# Reshaping a nanobody against an ATP-grasp domain-containing protein

The target, an ATP-grasp domain-containing protein from Hyphomicrobiales: MAQSDFVRYSGGMTQDQDIPNNVKRAVEKVLRDRLGPAGFSGADIRADRDVDGDPILLVDVNYNFVDRPISSKITFGLPTEVRKALISLGESRFPQIRHHFNEQQKIAS

The starting nanobody: DVQLQASGGGSVQAGGSLRLSCVASQNLSSFYEMGWYRQVPGSQRERVALILDDFTNYAGSVEGRFTISRDNAKNSIYLQMNNLKPEDSAVYYCRAYGDKKYWGQGTQVTVSS

Here is the predicted structure of the unmutated complex.
């Protein structure tokens, strides 16, 4: 009897809990508004854990090539802007953002 | 390295007030976020209050009773705790999140019936 109940709750678990669609849309909106001039083309957002084991949102940002130099400051303050949007929606996970610029992309100082 | 020093804990009767202080060894502009967390033995630390620029956020259980604030000139954040309840008894920790997470030493708050 009790044994069958444990089978239904197999230990799979999950750092891969669903991320609500409104959370994804809010993150994507912040990224597009701020990074559009840098060629923002999309982001992949997934649940993960940091080195301390705390839950995070891992945000991989992708870019199209832009045929002009992009400010090295374009990403400054971005984690705070994303964090504010997340907190406003009740999302407690911190956004860890990784930027995948095109290798040929010129970055101004 | 960043040092955070929390103080202001103590014992009070229910309904009383306390003000916690946290002094950072660097300008607060070095951090994306600062806040207060609390922990009762045997439980995980829980968020109490956060401050990001002028944006603040509170746990529902303390909303309306606690106020987080910042004084950049003193490299400090504060937690004003009013109308304290026995359920607020915990060790309170200051946290700053910059290049990584930095935790202060805990300060004990004890609220008696």
């Amino acid at each position: 009897m009790a044994q069958s109940d444990f089978v239904r709750y197999s230990g799979g678990m999950t750092q891969d809990q669903d991320i609500p669609n409104n959370v994804k849309r809010a993150v994507e909106k912040v990224l597009r508004d701020r990074l559009g001039p840098a060629g923002f083309s999309g982001a992949d957002i997934r649940a993960d854990r940091d080195v301390d084991g705390d839950p995070i949102l891992l945000v991989d940002v992708n870019y199209n090539f832009v045929d002009r130099p992009i400010s090295s400051k374009i990403t400054f303050g971005l984690p705070t802007e994303v964090r504010k949007a997340l907190i406003s929606l009740g999302e407690s996970r911190f956004p860890q953002i990784r930027h995948h610029f095109n290798e040929q992309q010129k970055i101004a100082s | 390295d960043v040092q955070l020093q929390a103080s202001g804990g103590g014992s009070v009767q229910a309904g009383g007030s306390l003000r916690l202080s946290c002094v950072a060894s660097q300008n607060l502009s070095s951090f994306y976020e600062m806040g207060w967390y609390r922990q009762v033995p045997g439980s995980q630390r829980e968020r109490v209050a956060l401050i990001l620029d002028d944006f603040t956020n509170y746990a529902g259980s303390v909303e309306g009773r606690f106020t987080i604030s910042r004084d950049n000139a003193k490299n400090s954040i504060y937690l004003q705790m009013n109308n304290l309840k026995p359920e607020d008894s915990a060790v309170y920790y200051c946290r700053a999140y910059g290049d990584k997470k930095y935790w202060g030493q805990g300060t004990q708050v004890t609220v008696s019936s």

The site centres on a helical stretch of the target bearing P79, T80, R83, K84 and I87, with F76, G77 and F94 in loops and an acidic patch of D50, D52 and D54. Initially, the binder's E33 (CDR1) formed a salt bridge with target R83, its D53 (CDR2) with K84, and its K101 (CDR3) with the acidic patch. Binder F55 and N57 lay against target I87, and binder Y97 against F94.

All structures and binding outcomes here were computed, and none was checked by experiment. Residues are numbered sequentially along each chain, not by an antibody scheme. Each variant was made from, and compared with, the best design so far, called the incumbent; changes always refer to the binder.

## 1. N57T and Y97H

N57T in CDR2 and Y97H in CDR3 brought a large improvement in predicted binding. The new side chains kept their predecessors' target partners, I87 and F94 respectively. Elsewhere, binder Y32 gained a backbone hydrogen bond to target T80, binder Y32 and E33 reached F94, and binder R95 no longer sat near the like-charged R83. A better overall seating may explain the gain, but neither change can be credited alone. This variant became the incumbent.

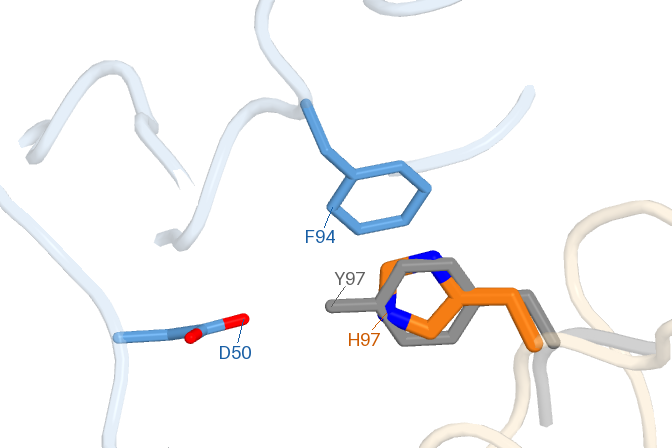
Y97H near target D50 and F94, with the old side chain gray, the new one orange and target residues blue. Here and below, any dashes link polar atoms that lie close in one sampled model; the description keeps to bonds found in a majority of the models.

## 2. E33I, L52G, D54G and T57E

Next came E33I, L52G, D54G and T57E, and the predicted outcome was a large loss of affinity. The variant could not be placed reliably. Isoleucine could not replace E33's salt bridge to target R83, and glycine removed the leucine that had covered target T80, R83, K84 and I87. Either loss could have mattered, and the incumbent stayed.

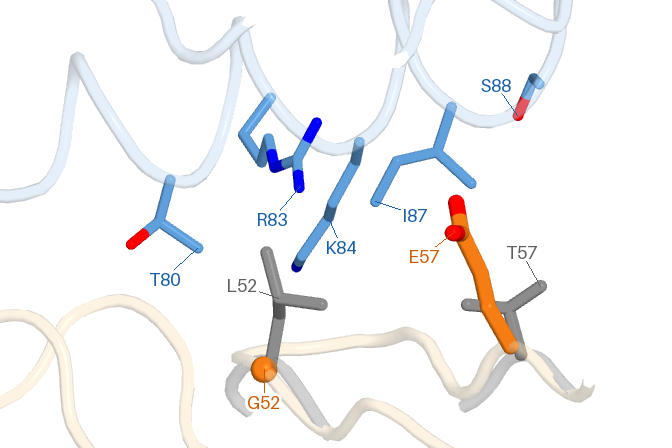
T57E and L52G, overlaid on the earlier pose, by target T80, R83, K84, I87 and S88.

## 3. F55L and K101N

With F55L and K101N, the binder was predicted to grip the target far worse. No dependable pose emerged. F55 had rested against target K84 and I87, while K101 had paired with the acidic patch. Shrinking one contact while neutralizing the other may have left too little to anchor the binder.

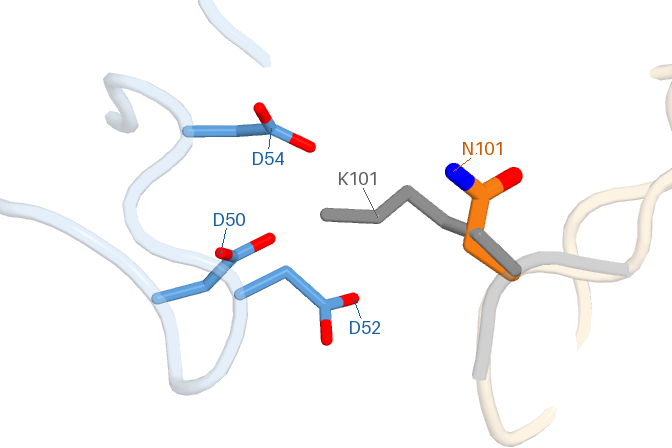
K101N, overlaid on the earlier pose, by target D50, D52 and D54.

## 4. F55L and H97R

Combining F55L with H97R was roughly neutral for predicted binding. Leucine still met target K84 and I87, so an aromatic ring was not essential there in this setting. Arginine retained the contact with target F94 and added a salt bridge to D50. Small effects may have cancelled, and the incumbent was kept.

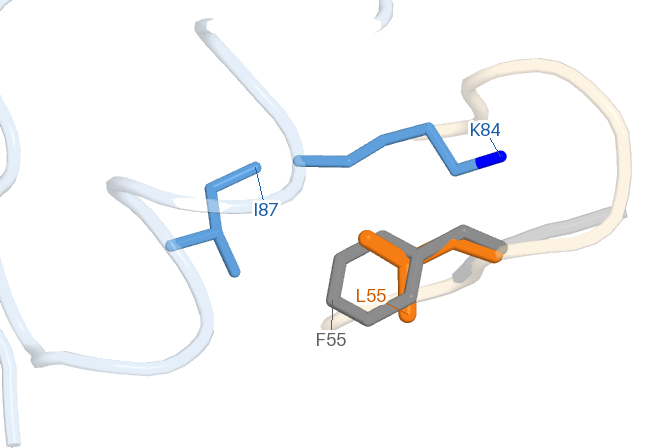
F55L by target K84 and I87, with the old binder overlaid on the new pose.

## 5. F31H, L50F, H97R and K101N

When F31H, L50F, H97R and K101N were made together, modelled binding improved. The pose shifted: H31 reached target G77, and binder D99 met F76, while F50 had no steady partner and Y32 lost its hold on P79, T80 and F94. N101 gave up the lysine's salt bridges, but binder R97 now paired with target D54, and binder R95 with the acidic patch. The arginines apparently took over the lysine's role, which may be why K101N was tolerated here. All four changes entered the incumbent.

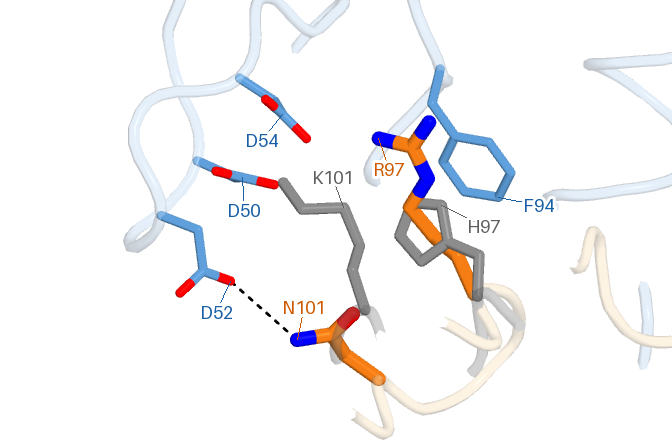
H97R and K101N by target D50, D52, D54 and F94.

## 6. R95F and D99S

For R95F with D99S, both in CDR3, the prediction was a steep loss of affinity. The model found no convincing placement. Phenylalanine could not reproduce R95's salt bridges to the acidic patch, and serine shortened a side chain that had touched target F76 and hydrogen-bonded to the G77 backbone. Their separate costs could not be told apart.

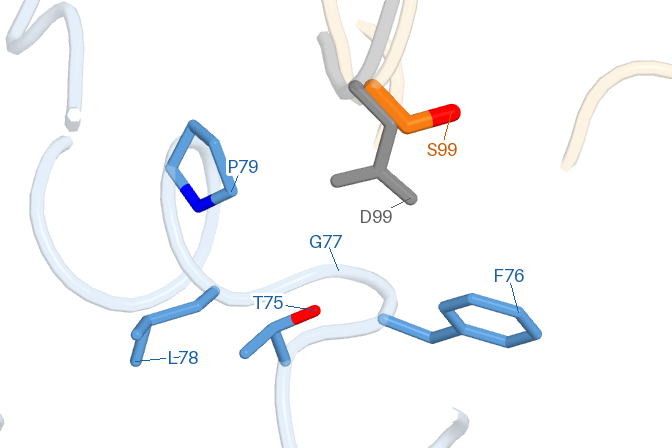
D99S, overlaid on the earlier pose, by target residues T75 to P79.

## 7. L52S and D99S

Carrying L52S and D99S, the binder gripped far worse in the model. S52 hydrogen-bonded to target T80 but lost the leucine's contacts with R83 and K84, and S99 let go of F76 and G77. The pose moved, breaking the salt bridge from binder D53 to target K84. The new polar contacts apparently could not repay these losses.

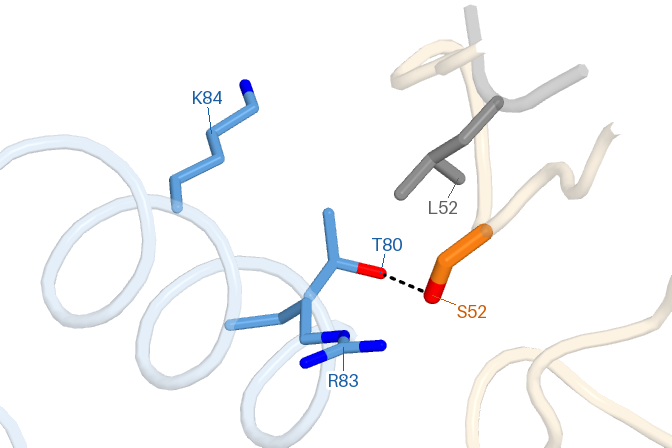
L52S by target T80, R83 and K84.

## 8. R97Y

The single change R97Y helped predicted binding. Arginine had paired with target D54 and touched F94. Tyrosine instead nestled among P79, T80, F94 and P95 and hydrogen-bonded to the P95 backbone, a good use of a broad ring with a polar tip. Binder R95 lost salt bridges, while framework R45 paired with target D52 and framework R47 met D54.

This restored the starting residue, which had originally contacted only F94, so its value seems to depend on the surrounding pose. The variant became the incumbent.

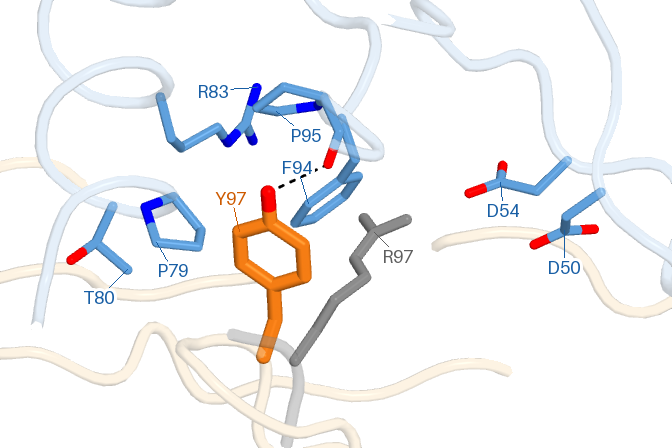
R97Y among target D50, D54, P79, T80, R83, F94 and P95.

## 9. F50L, F55T, T57P and Y97S

The set F50L, F55T, T57P and Y97S produced a sharp decline in computed binding. L50 still touched target F94, but T55 only grazed I87, P57 made little contact, and S97 lost most of the tyrosine's reach. The pose shifted, and framework Y37 and R47 lost contacts with target D54. Shrinking several aromatic side chains at once probably removed too much buried surface.

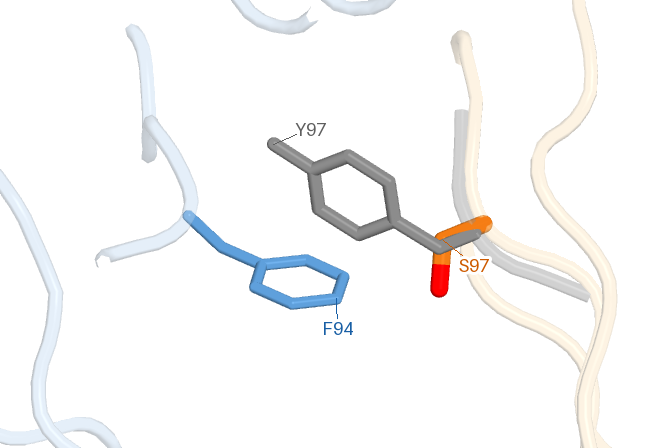
Y97S by target F94, with the old binder overlaid on the new pose.

## 10. Y97K

Y97K alone gave a predicted loss of affinity. Lysine kept only the contact with target F94, giving up P79, T80 and P95. In the shifted pose, binder R95 regained salt bridges to the acidic patch, yet these did not compensate. Like arginine, a flexible cation seemed to fill this spot less well than tyrosine.

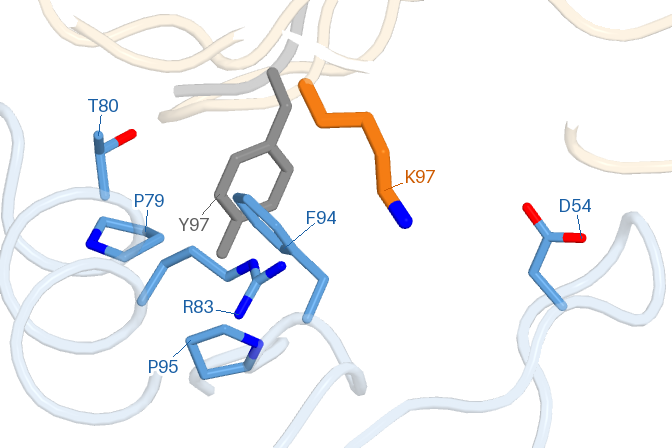
Y97K among target D54, P79, T80, R83, F94 and P95.

## 11. Y32M and F55Y

With Y32M and F55Y, the modelled grip weakened. Y32 had only brushed target T80, and methionine found no stable partner. Y55 kept I87 but lost K84, while binder L52 lost contact with R83 and Y97 with T80. The added hydroxyl may have disturbed the fit along the helix, although Y32M could also be responsible.

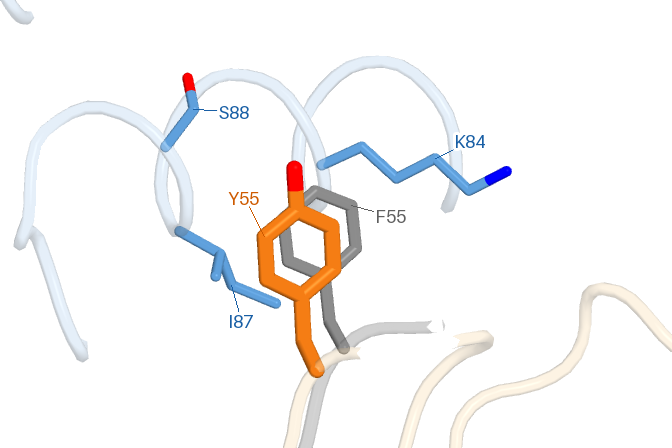
F55Y by target K84, I87 and S88.

## 12. E33D and Y97L

Together, E33D and Y97L hurt predicted binding badly. The shorter D33 preserved the salt bridge to target R83 and the contact with F94. L97 touched only F94 and had no hydroxyl to offer the P95 backbone. The contacts point mainly to position 97, suggesting that hydrophobicity alone was insufficient, though E33D was not tested separately.

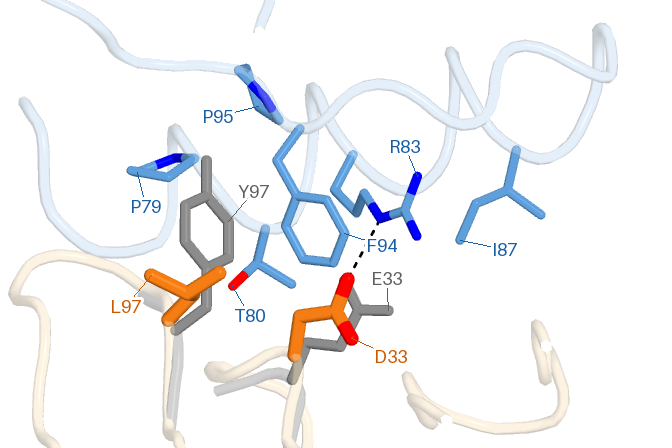
Y97L and E33D by target P79, T80, R83, I87, F94 and P95.

## 13. Y32R, F55L, G98S and D99F

After Y32R, F55L, G98S and D99F, the computed outcome was a large decline. No trustworthy pose remained to show why. Phenylalanine could not make D99's hydrogen bond to target G77, and serine added bulk where G98 had skimmed P79 and T80, but any of the changes might have contributed.

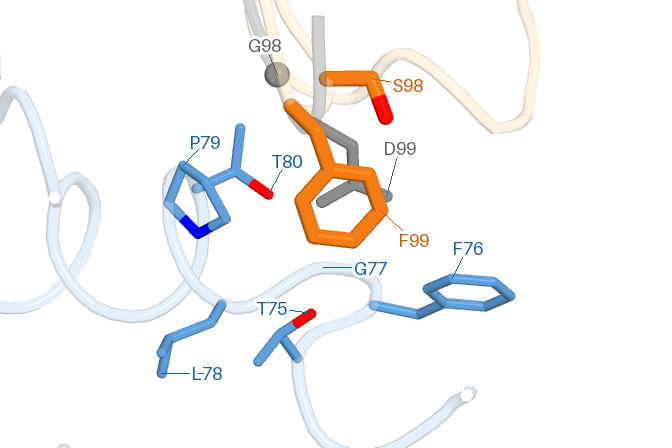
D99F and G98S, overlaid on the earlier pose, by target residues T75 to T80.

## 14. D99H

D99H was tried by itself, and predicted affinity fell steeply. Histidine still lay against target F76, but the hydrogen bond to the G77 backbone disappeared. A carboxylate is a good acceptor for a backbone NH, and this isolated change suggests that the bond mattered. That reading also fits the variants carrying serine or phenylalanine here.

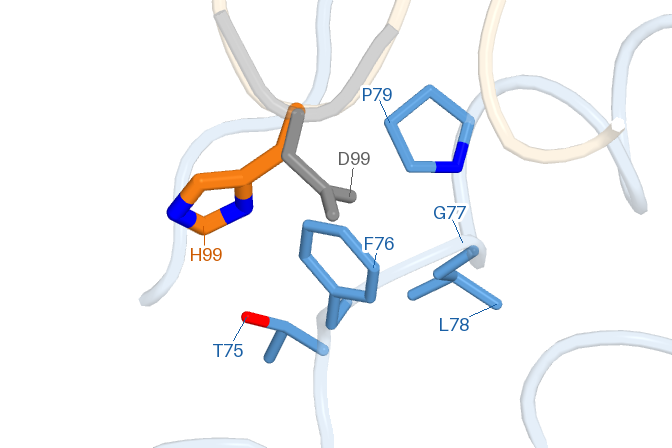
D99H by target residues T75 to P79.

## 15. Y32H, E33R, F50L and Y97F

With Y32H, E33R, F50L and Y97F, the binder was expected to hold the target far less well. Its placement was uncertain. E33R put a positive charge where glutamate had paired with target R83, and Y97F removed the hydroxyl available to the P95 backbone. Both are plausible causes, but neither was isolated.

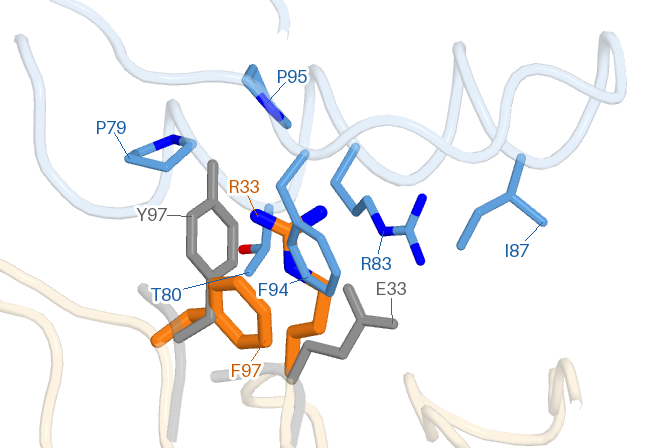
Y97F and E33R, overlaid on the earlier pose, by target P79, T80, R83, I87, F94 and P95.

## 16. E33P and Y97F

The pair E33P and Y97F greatly harmed predicted binding. Again the model could not settle on a pose. Proline removed the charge facing target R83 and may have distorted CDR1. Because both variants with Y97F also lost E33, the value of the tyrosine hydroxyl remained unresolved.

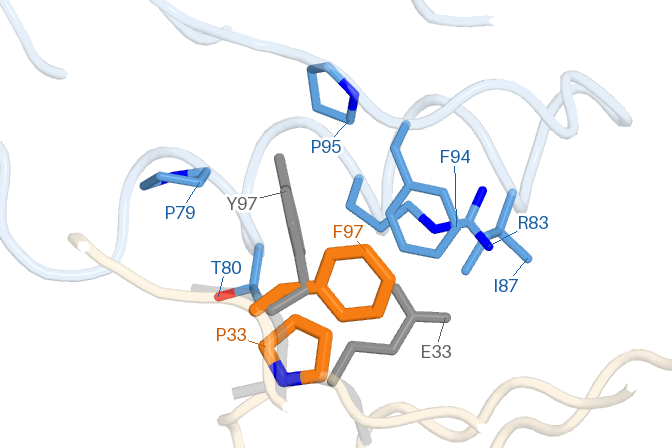
Y97F and E33P, overlaid on the earlier pose, by target P79, T80, R83, I87, F94 and P95.

## 17. F50L and R95S

F50L with R95S led to a large decline in modelled binding. No reliable complex was obtained. In the incumbent, F50 touched target F94 and R95 only lightly met D54 and F94, so direct contacts explain the size of the drop poorly. R95 may support the shape of CDR3 or balance nearby negative charge.

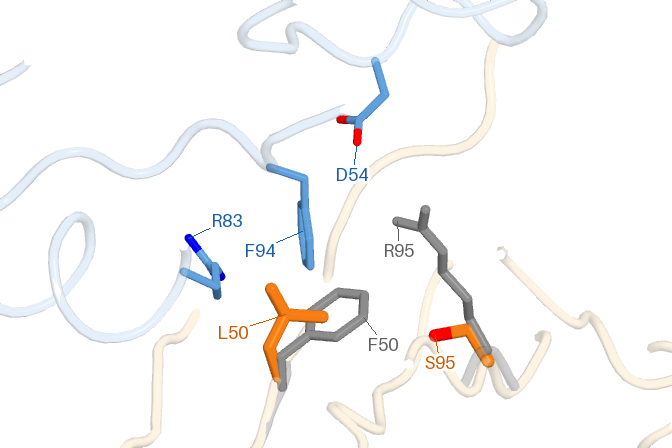
F50L and R95S, overlaid on the earlier pose, by target D54, R83 and F94.

## 18. H31Q

For H31Q in CDR1, the prediction was essentially unchanged affinity. Glutamine lost the contact with target G77 but kept the hydrogen bond to T80. That bond uses the binder's backbone, which may explain the tolerance. The incumbent stayed.

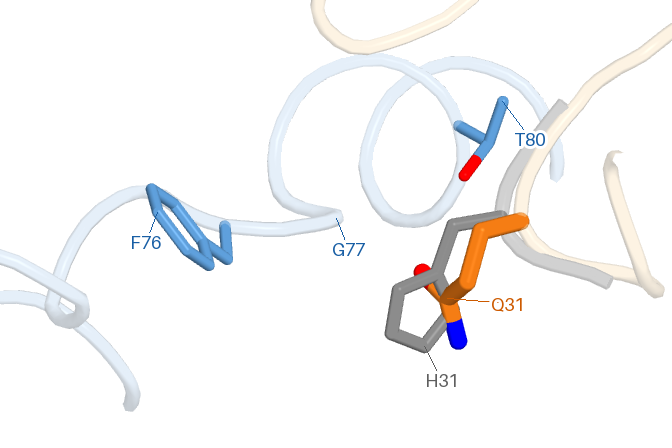
H31Q by target F76, G77 and T80.

## 19. D53Q and T57D

With D53Q and T57D, the predicted grip was much weaker. Q53 replaced the salt bridge to target K84 with a hydrogen bond, and D57 lost threonine's light touch on R83 and I87. Framework Y37 and R47 also lost contacts with target D54. The relocated negative charge apparently could not substitute for direct pairing with K84.

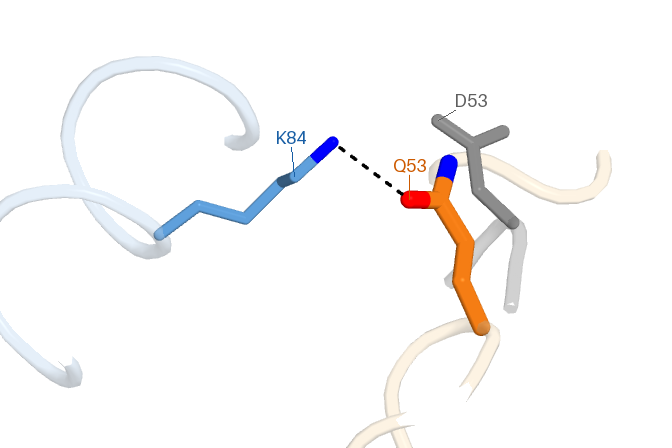
D53Q by target K84.

## 20. What the target wants

The best design was variant 8, which carried F31H, L50F, N57T and K101N, with tyrosine restored at 97. Its interface was modelled with confidence, and its predicted binding was far better than the start's.

Its sequence: DVQLQASGGGSVQAGGSLRLSCVASQNLSSHYEMGWYRQVPGSQRERVAFILDDFTTYAGSVEGRFTISRDNAKNSIYLQMNNLKPEDSAVYYCRAYGDKNYWGQGTQVTVSS

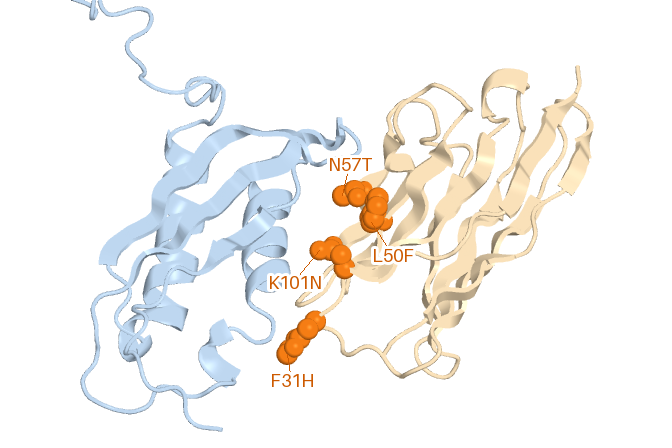
The final complex, with the target pale blue, the binder pale orange and side chains that differ from the start as orange spheres.

The predictions favor tyrosine at binder position 97, filling the space among target P79, T80, F94 and P95, and aspartate at 99, hydrogen-bonding to the G77 backbone. Single changes support both choices.

Less directly, they favor acidic side chains at binder 33 and 53 facing target R83 and K84, and hydrophobic ones at 50, 52 and 55 against F94 and the helix. Framework Y37, R45 and R47 engage the target's acidic patch, and binder R95 seems worth keeping. Position 31 accepts histidine or glutamine.

The predictions argue against removing or reversing those acidic charges, shrinking the hydrophobic contacts to small or polar residues, and trading the fit of Y97 for extra salt bridges.